# Swapping residues in an antibody against an S4 domain protein

The target is a bacterial RNA-binding S4 domain-containing protein.

Target sequence (its residues carry no prefix): MSEATIRIDKWLWFARFFKSRTLAGKRCAAGRVRINGVPISKSHQTVQPGDVLTFPQAHDIRVVKVLDTGTRRGPAGEAQTLYEDLDPPQKKSASTEVKPSSALREPGAGRPTKADRRAIDRLKGN

Starting antibody Fv (heavy chain H:, light chain L:, each numbered sequentially): VH: QVQLVQSGAEVKKPGASVKVSCKASGYTFDYGQFHWVRQAPGQGLEWMGYIYPYKGEIKYNEKFKGKATMTSDTSASTAYMELSSLRSDDTAVYYCARNDFRDMSALLYWGQGTTVTVSS VL: DIVMTQSPSTLSASVGDRVTITCKASQSIGSILAWYQQKPGKAPKLLISDASTLESGVPSRFSGSGSGTEFTLTISSLQPDDFATYFCQQDKIYPVTFGQGTKLEIK

Predicted structure:
Amino acid sequence: MSEATIRIDKWLWFARFFKSRTLAGKRCAAGRVRINGVPISKSHQTVQPGDVLTFPQAHDIRVVKVLDTGTRRGPAGEAQTLYEDLDPPQKKSASTEVKPSSALREPGAGRPTKADRRAIDRLKGN
Amino acid sequence: QVQLVQSGAEVKKPGASVKVSCKASGYTFDYGQFHWVRQAPGQGLEWMGYIYPYKGEIKYNEKFKGKATMTSDTSASTAYMELSSLRSDDTAVYYCARNDFRDMSALLYWGQGTTVTVSS
Amino acid sequence: DIVMTQSPSTLSASVGDRVTITCKASQSIGSILAWYQQKPGKAPKLLISDASTLESGVPSRFSGSGSGTEFTLTISSLQPDDFATYFCQQDKIYPVTFGQGTKLEIK
């Protein structure tokens, strides 16, 4: 049953980018996901083969092209056939600087300690 | 690295039309949108819309529907914007710009701008 | 349309000063906000994306903060190269809109 379109939250779950459909939906609703460069606010928006998705996962920004809507959340090898990774994550540690100490000095910022974790959480899936 | 090079300045009379080009080079892969932004003399920035050549998708700011027509030539890596029925208040610098896939909210790459002057 | 209102419209400051520019959105845009610098005769240059992410090659004296409807751009120690006009921009809800600009002038 290869549907022509699929909900983005379901597809992200099928492709194993997130552990649950609920978490994928939460990321979509937070406005952190783009379909073809356009930000979305609803987890029920649909995607189809050829769409390019941009979204945060863990410490990375992922850019993937949908190849197949899929039929289930299968094993990792099957899940990887659902997309082409257009900007694979680098194994380099240059982007692990997640808490600059100067952020704690900003009275108006208000987010550097717990907010550094929140800023990372805005980019990461749980 | 990505570069956007726009066509040269244009001087037009009211009622004429003009077609501005934006040639892109240096892409690792070509899934980006071309955005058009205008800036009237002494004024701020105003978004006109985008064209997404990969999907053939076009989104206009309602203010410019009927004034602007966006097209692209994928084989030439070039986006175009045509302005019709020019009036003096169409005098502006017109920029093309593109987002970067890793920037969730931003136009990273900008052309040098094309000045269009409409005078009688 | 989402109206982006910057304050102040013009700011006079000296080299070495700490300056702050505010941008307010007419409704929540989460963190989907960018800051641009523009010098006369030049295209805008992206400084900050996603409210607080500093772009590669932008000096660390620039920082951004905020979420929802209120955002700030801060320059911690002003340099001669920083005198320019600054714009905020949202693209959470189309049409994309910019603030009216803040001109930062030498005192």

Every structure and binding outcome described here comes from computational prediction, not from measurement.

1. H:Y50G removes a CDR-H2 tyrosine that only grazes the target's V38. The swap leaves the predicted hold tighter than in the starting design. Glycine makes no lasting contact, but the antibody shifts: H:Q33 moves its backbone hydrogen bond from N36 to G37, H:E57 bonds to N36, and H:K59 meets V38, while H:Y31 and H:Y54 lose hydrogen bonds. Removing the ring probably lets its neighbors settle more favorably. This variant becomes the baseline.

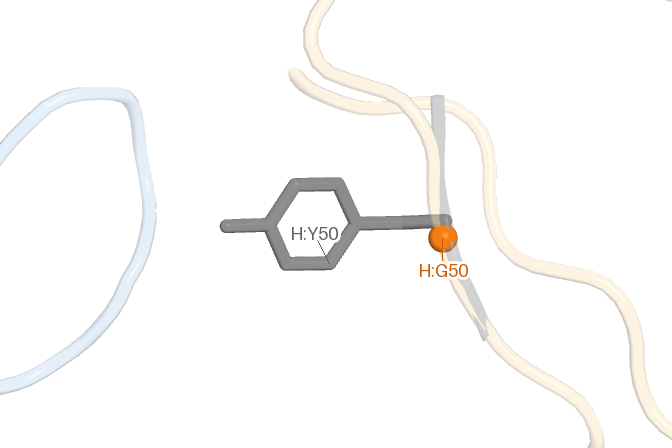
H:Y50G, with the old binder overlaid on the new pose, the old side chain in gray and the new residue in orange; target residues, otherwise blue, are too distant to appear. Throughout, dashed lines are the polar contacts of just the one model drawn; some don't hold up in repeat predictions, and the text doesn't count them.

2. H:M104F replaces a CDR-H3 methionine that lies against R34, G37 and T54 and hydrogen-bonds to R34 through its own backbone. When the swap is modeled, the complex is destabilized. Phenylalanine keeps the other contacts but loses T54, suggesting that a flexible chain fits here better than a rigid ring. The methionine stays.

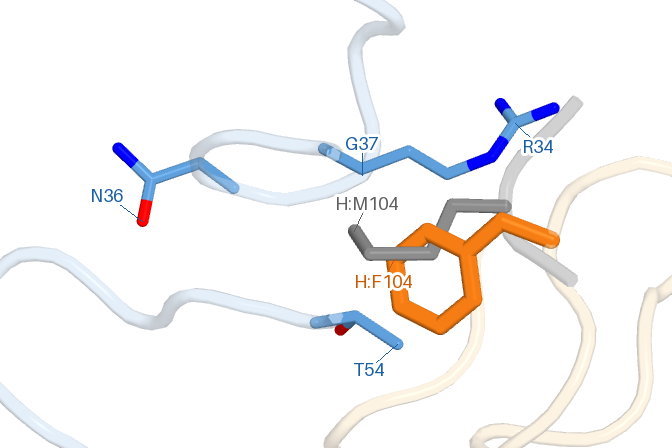
H:M104F beside target residues R34, N36, G37 and T54.

3. H:Y52H changes a CDR-H2 tyrosine resting on N36 and V52. Against the target, this variant is predicted to perform far worse than the baseline. No reliable binding arrangement emerges, so its contacts cannot be read. The smaller, more polar histidine may cover V52 poorly, and the swap is dropped.

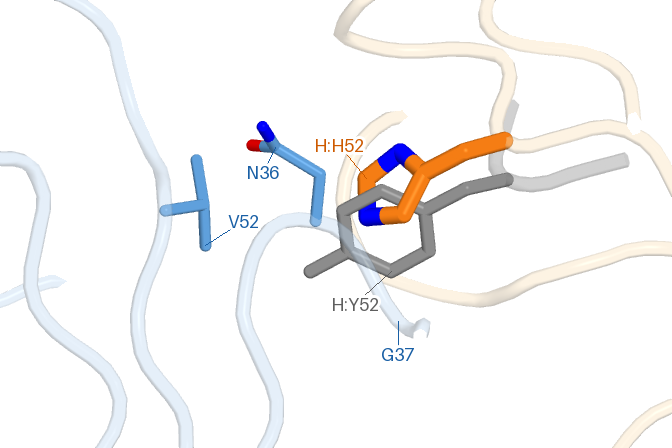
H:Y52H with target residues N36, G37 and V52.

4. L:D91R reverses the charge of a CDR-L3 aspartate that holds R34 through a salt bridge and a backbone hydrogen bond. In this variant, the computed hold is much weaker. The antibody cannot be placed with confidence, plausibly because an attractive pair has become two repelling arginines. The baseline keeps its aspartate.

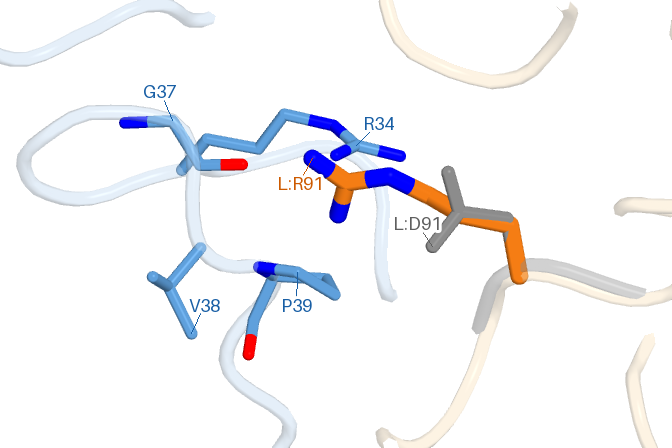
L:D91R overlaid on the baseline pose, with target residues R34, G37, V38 and P39.

5. H:L108I + L:D91N + L:K92T changes a leucine with no stable target contact, the aspartate paired with R34, and a lysine that brushes A29, A30, G31 and P39. Together they leave the predicted hold looser than the baseline's. H:I108 reaches R111, L:T92 skims P39, and L:N91 keeps the backbone bond to R34 without the salt bridge. That lost charge pair is a likely cause, though the swaps cannot be judged separately. None is kept.

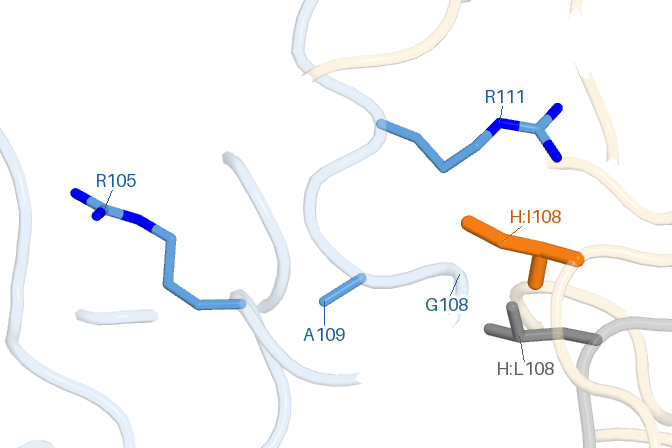
H:L108I near target residues R105, G108, A109 and R111.

6. H:R102Y replaces a CDR-H3 arginine that forms a salt bridge with D87. When it is modeled, the complex is strongly destabilized. There is no trustworthy pose to show whether the missing charge or the added ring is responsible. The baseline stands.

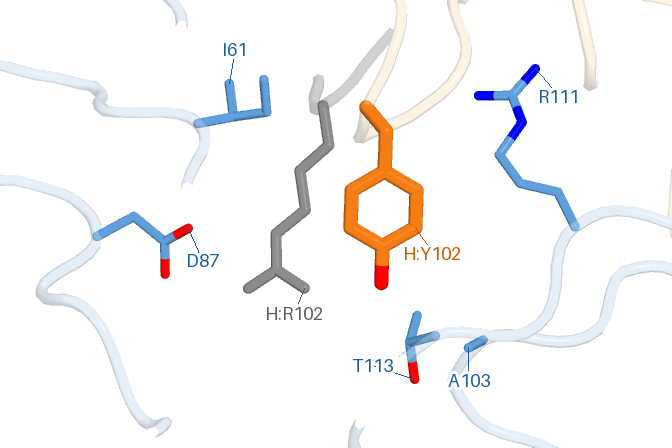
H:R102Y overlaid on the baseline pose, with target residues including I61, D87 and R111.

7. H:K55N shortens a CDR-H2 lysine that leans on N36 and forms a salt bridge with D51. This variant is predicted to outperform the baseline. Asparagine hydrogen-bonds to N36 and the backbone of G50, while H:E57 gives up its bond to N36. A short amide seems to suit these nearby polar groups better than a long, mobile charge. The swap is carried forward.

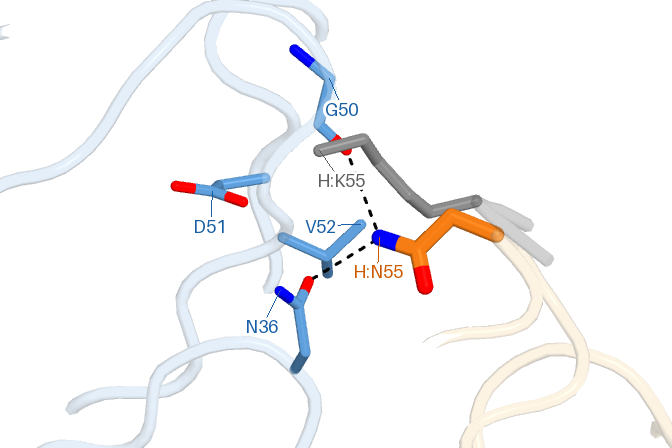
H:K55N among target residues N36, G50, D51 and V52.

8. H:R102P puts proline in place of the arginine, which now touches I61 as well as pairing with D87. In this variant, the predicted hold is essentially unchanged. Proline retains the I61 contact without the salt bridge, so that bridge appears dispensable. Tyrosine's trouble may therefore have been its shape, although it was tried on an earlier baseline. Arginine stays.

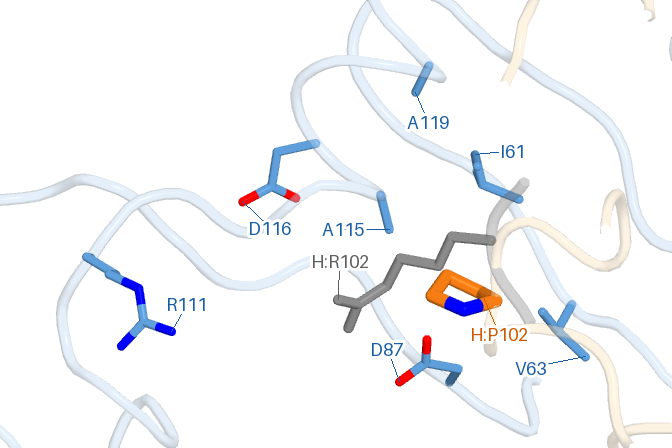
H:R102P with target residues including I61, V63 and D87.

9. H:Y54V trims a CDR-H2 tyrosine lying across V52, K65 and L86. The swap leaves the modeled hold tighter than the baseline's. Valine only just reaches V52, so the local contacts do not explain the gain, though the accompanying shift in pose may contribute. The variant becomes the baseline.

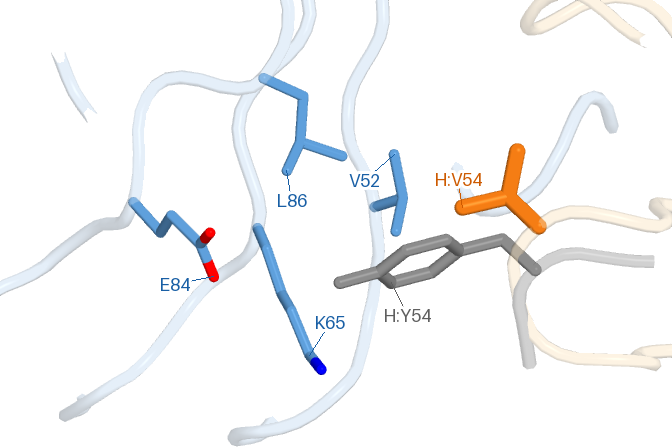
H:Y54V beside target residues V52, K65, E84 and L86.

10. H:Y109H + L:E55Q + L:K92R alters two residues without lasting target contacts, plus the lysine that skims A29, A30, G31 and P39. When the set is modeled, the complex is stabilized. L:R92 hydrogen-bonds to the backbones of A29 and I40 and sits against G31, while H:F101 gains contact with I61. The other two new residues still make no steady contact. Arginine's branched tip can bridge backbone carbonyls, a plausible contribution, but no swap is tested alone. All three join the baseline.

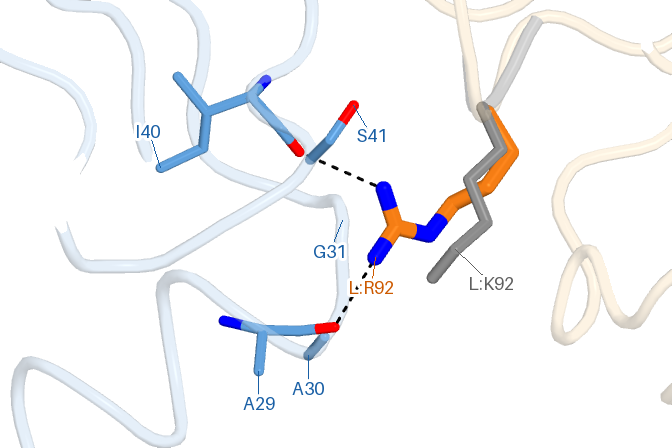
L:K92R with target residues A29, A30, G31, I40 and S41.

11. H:Y52L + H:F101L + H:S105G changes the tyrosine on N36 and V52, a phenylalanine against I61, V63 and D87, and a serine grazing R34. The variant is predicted to perform on par with the baseline. H:L52 keeps both partners, H:L101 keeps only V63, and H:G105 still grazes R34. Elsewhere, H:F29 and H:R102 gain contacts as H:Y31 and H:Q33 lose some. Leucine may supply nonpolar packing at H:52 that histidine could not, although gains could be masking losses. The set is not adopted.

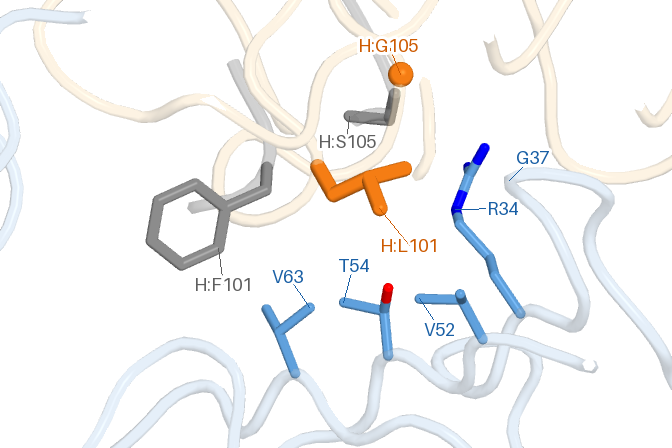
H:F101L + H:S105G, with the old binder overlaid on the new pose, near target residues R34, G37, V52, T54 and V63.

12. H:Q33Y + L:I32Q + L:Y94S replaces the glutamine bonded to the G37 backbone, an isoleucine against G31 and R32, and a tyrosine covering V38 and P39. In this variant, the expected hold is far weaker. No dependable pose is found. Crowding near G37 and lost light-chain packing are both possible causes, and the baseline is retained.

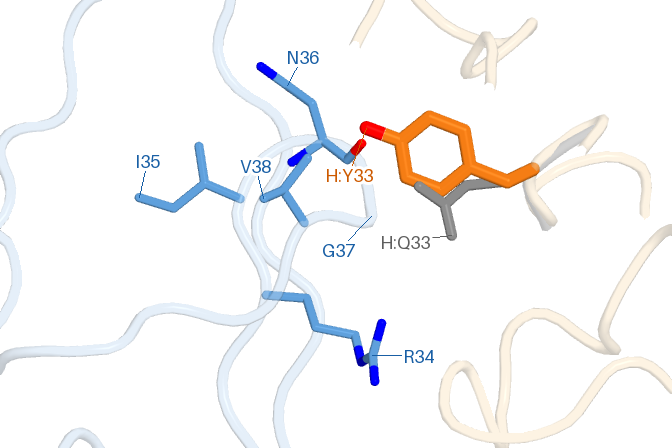
H:Q33Y overlaid on the baseline pose, with target residues R34 through V38.

13. H:N55K + L:Q55E + L:R92K restores three starting residues. In the baseline, H:N55 bonds to N36 and G50, L:R92 bonds to A29 and I40, and L:Q55 has no steady partner. The swaps leave the predicted hold much looser. Both lysines still touch the target, but those hydrogen bonds disappear. This supports their combined value without showing which matters most. The reversions are discarded.

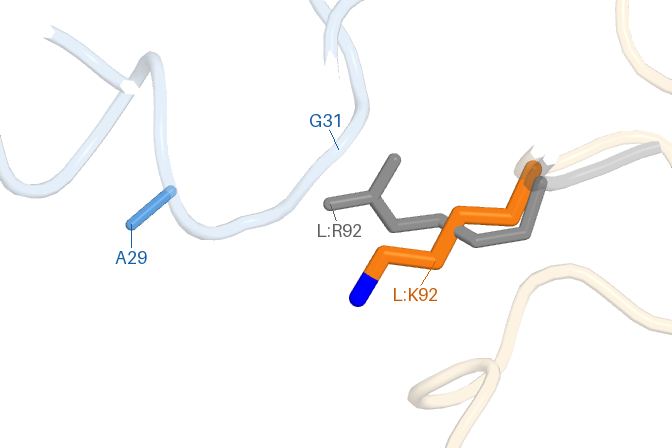
L:R92K, with the old binder overlaid on the new pose, beside target residues A29 and G31.

14. H:D30K flips the charge of a CDR-H1 aspartate that has no persistent target contact. When it is modeled, the complex is greatly destabilized. Lysine finds no partner either, while H:F101 loses I61 and H:R102 regains its bridge to D87. These changes hardly explain so large a drop, though longer-range repulsion from the arginine-rich target might. Aspartate stays.

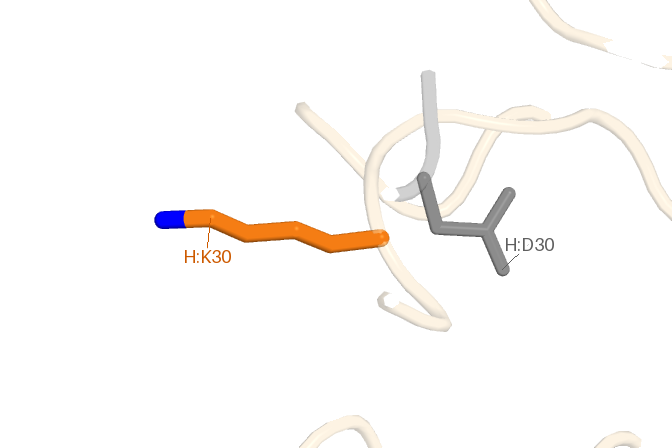
H:D30K, with the old binder overlaid on the new pose and no target residue near enough to draw.

15. H:G50Y returns tyrosine to a position where glycine makes no stable contact. This variant is predicted to perform far worse than the baseline. The ring touches V38 and bonds to the N36 backbone, yet H:Q33 switches from G37 back to N36, and H:Y31 loses V63. As in the first variant, room at H:50 appears more valuable than tyrosine's own contacts. Glycine is kept.

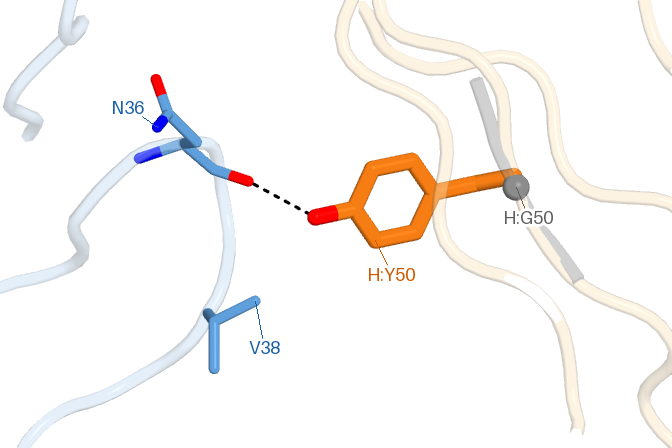
H:G50Y, with the old binder overlaid on the new pose, beside target residues N36 and V38.

16. L:I32Y enlarges the CDR-L1 isoleucine resting on G31 and R32. In this variant, the computed hold is much weaker. Tyrosine lies against R34 and P39 instead. H:Y31 loses its V63 contact and its bond to L86, and H:Q33 again trades G37 for N36. The larger ring probably nudges the antibody out of its preferred position, so the swap is dropped.

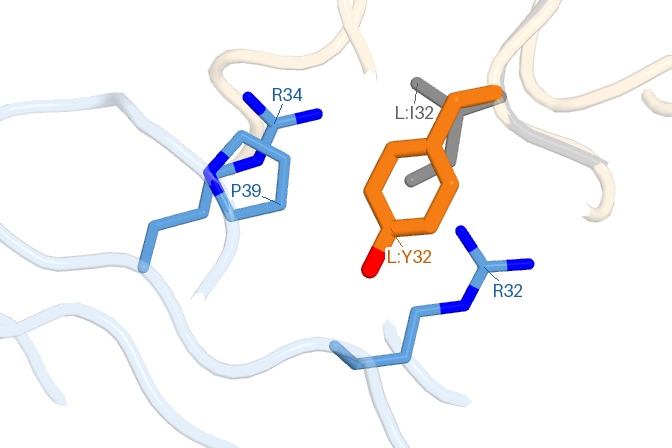
L:I32Y, with the old binder overlaid on the new pose, near target residues R32, R34 and P39.

The best design overall is variant 10, which carries H:Y50G + H:Y54V + H:K55N + H:Y109H + L:E55Q + L:K92R. It is predicted to bind far better than the starting antibody, and its interface is modeled with confidence.

Final sequence: VH: QVQLVQSGAEVKKPGASVKVSCKASGYTFDYGQFHWVRQAPGQGLEWMGGIYPVNGEIKYNEKFKGKATMTSDTSASTAYMELSSLRSDDTAVYYCARNDFRDMSALLHWGQGTTVTVSS VL: DIVMTQSPSTLSASVGDRVTITCKASQSIGSILAWYQQKPGKAPKLLISDASTLQSGVPSRFSGSGSGTEFTLTISSLQPDDFATYFCQQDRIYPVTFGQGTKLEIK

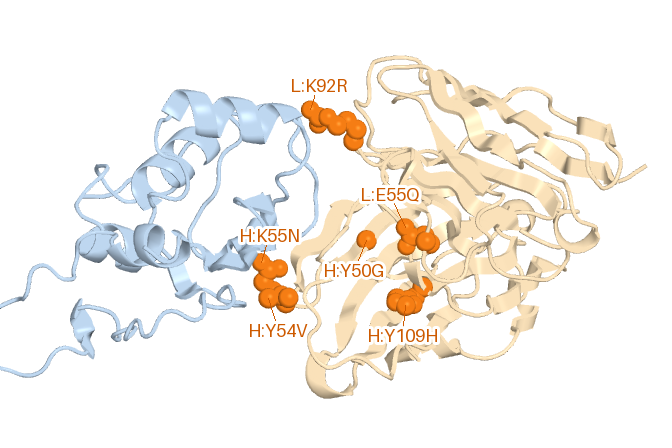
The final complex, with the target in pale blue, the antibody in pale orange and side chains that differ from the start as orange spheres.

Against this target, the predictions favor a binder that follows the stretch from A29 to I40 closely. That means acidic side chains at L:D50 and L:D91, facing R32 and R34. It also means hydrogen-bonding groups that reach the target's backbone: H:Q33 for G37, H:N55 for G50, and probably L:R92 for A29 and I40.

For packing, the models favor flexible methionine at H:104 against T54, compact isoleucine at L:32, and tyrosine, or perhaps leucine, at H:52 over V52. The rings of H:Y31, H:F101 and L:Y94 cover nonpolar patches around L86, V63 and V38.

The predictions argue against tyrosine at H:50, H:54, H:102 and L:32, phenylalanine at H:104, histidine at H:52, and positive charge at L:91 or H:30. At H:50 and H:54 they prefer glycine and valine, smaller residues that touch the target less but may let the rest of the antibody fit better.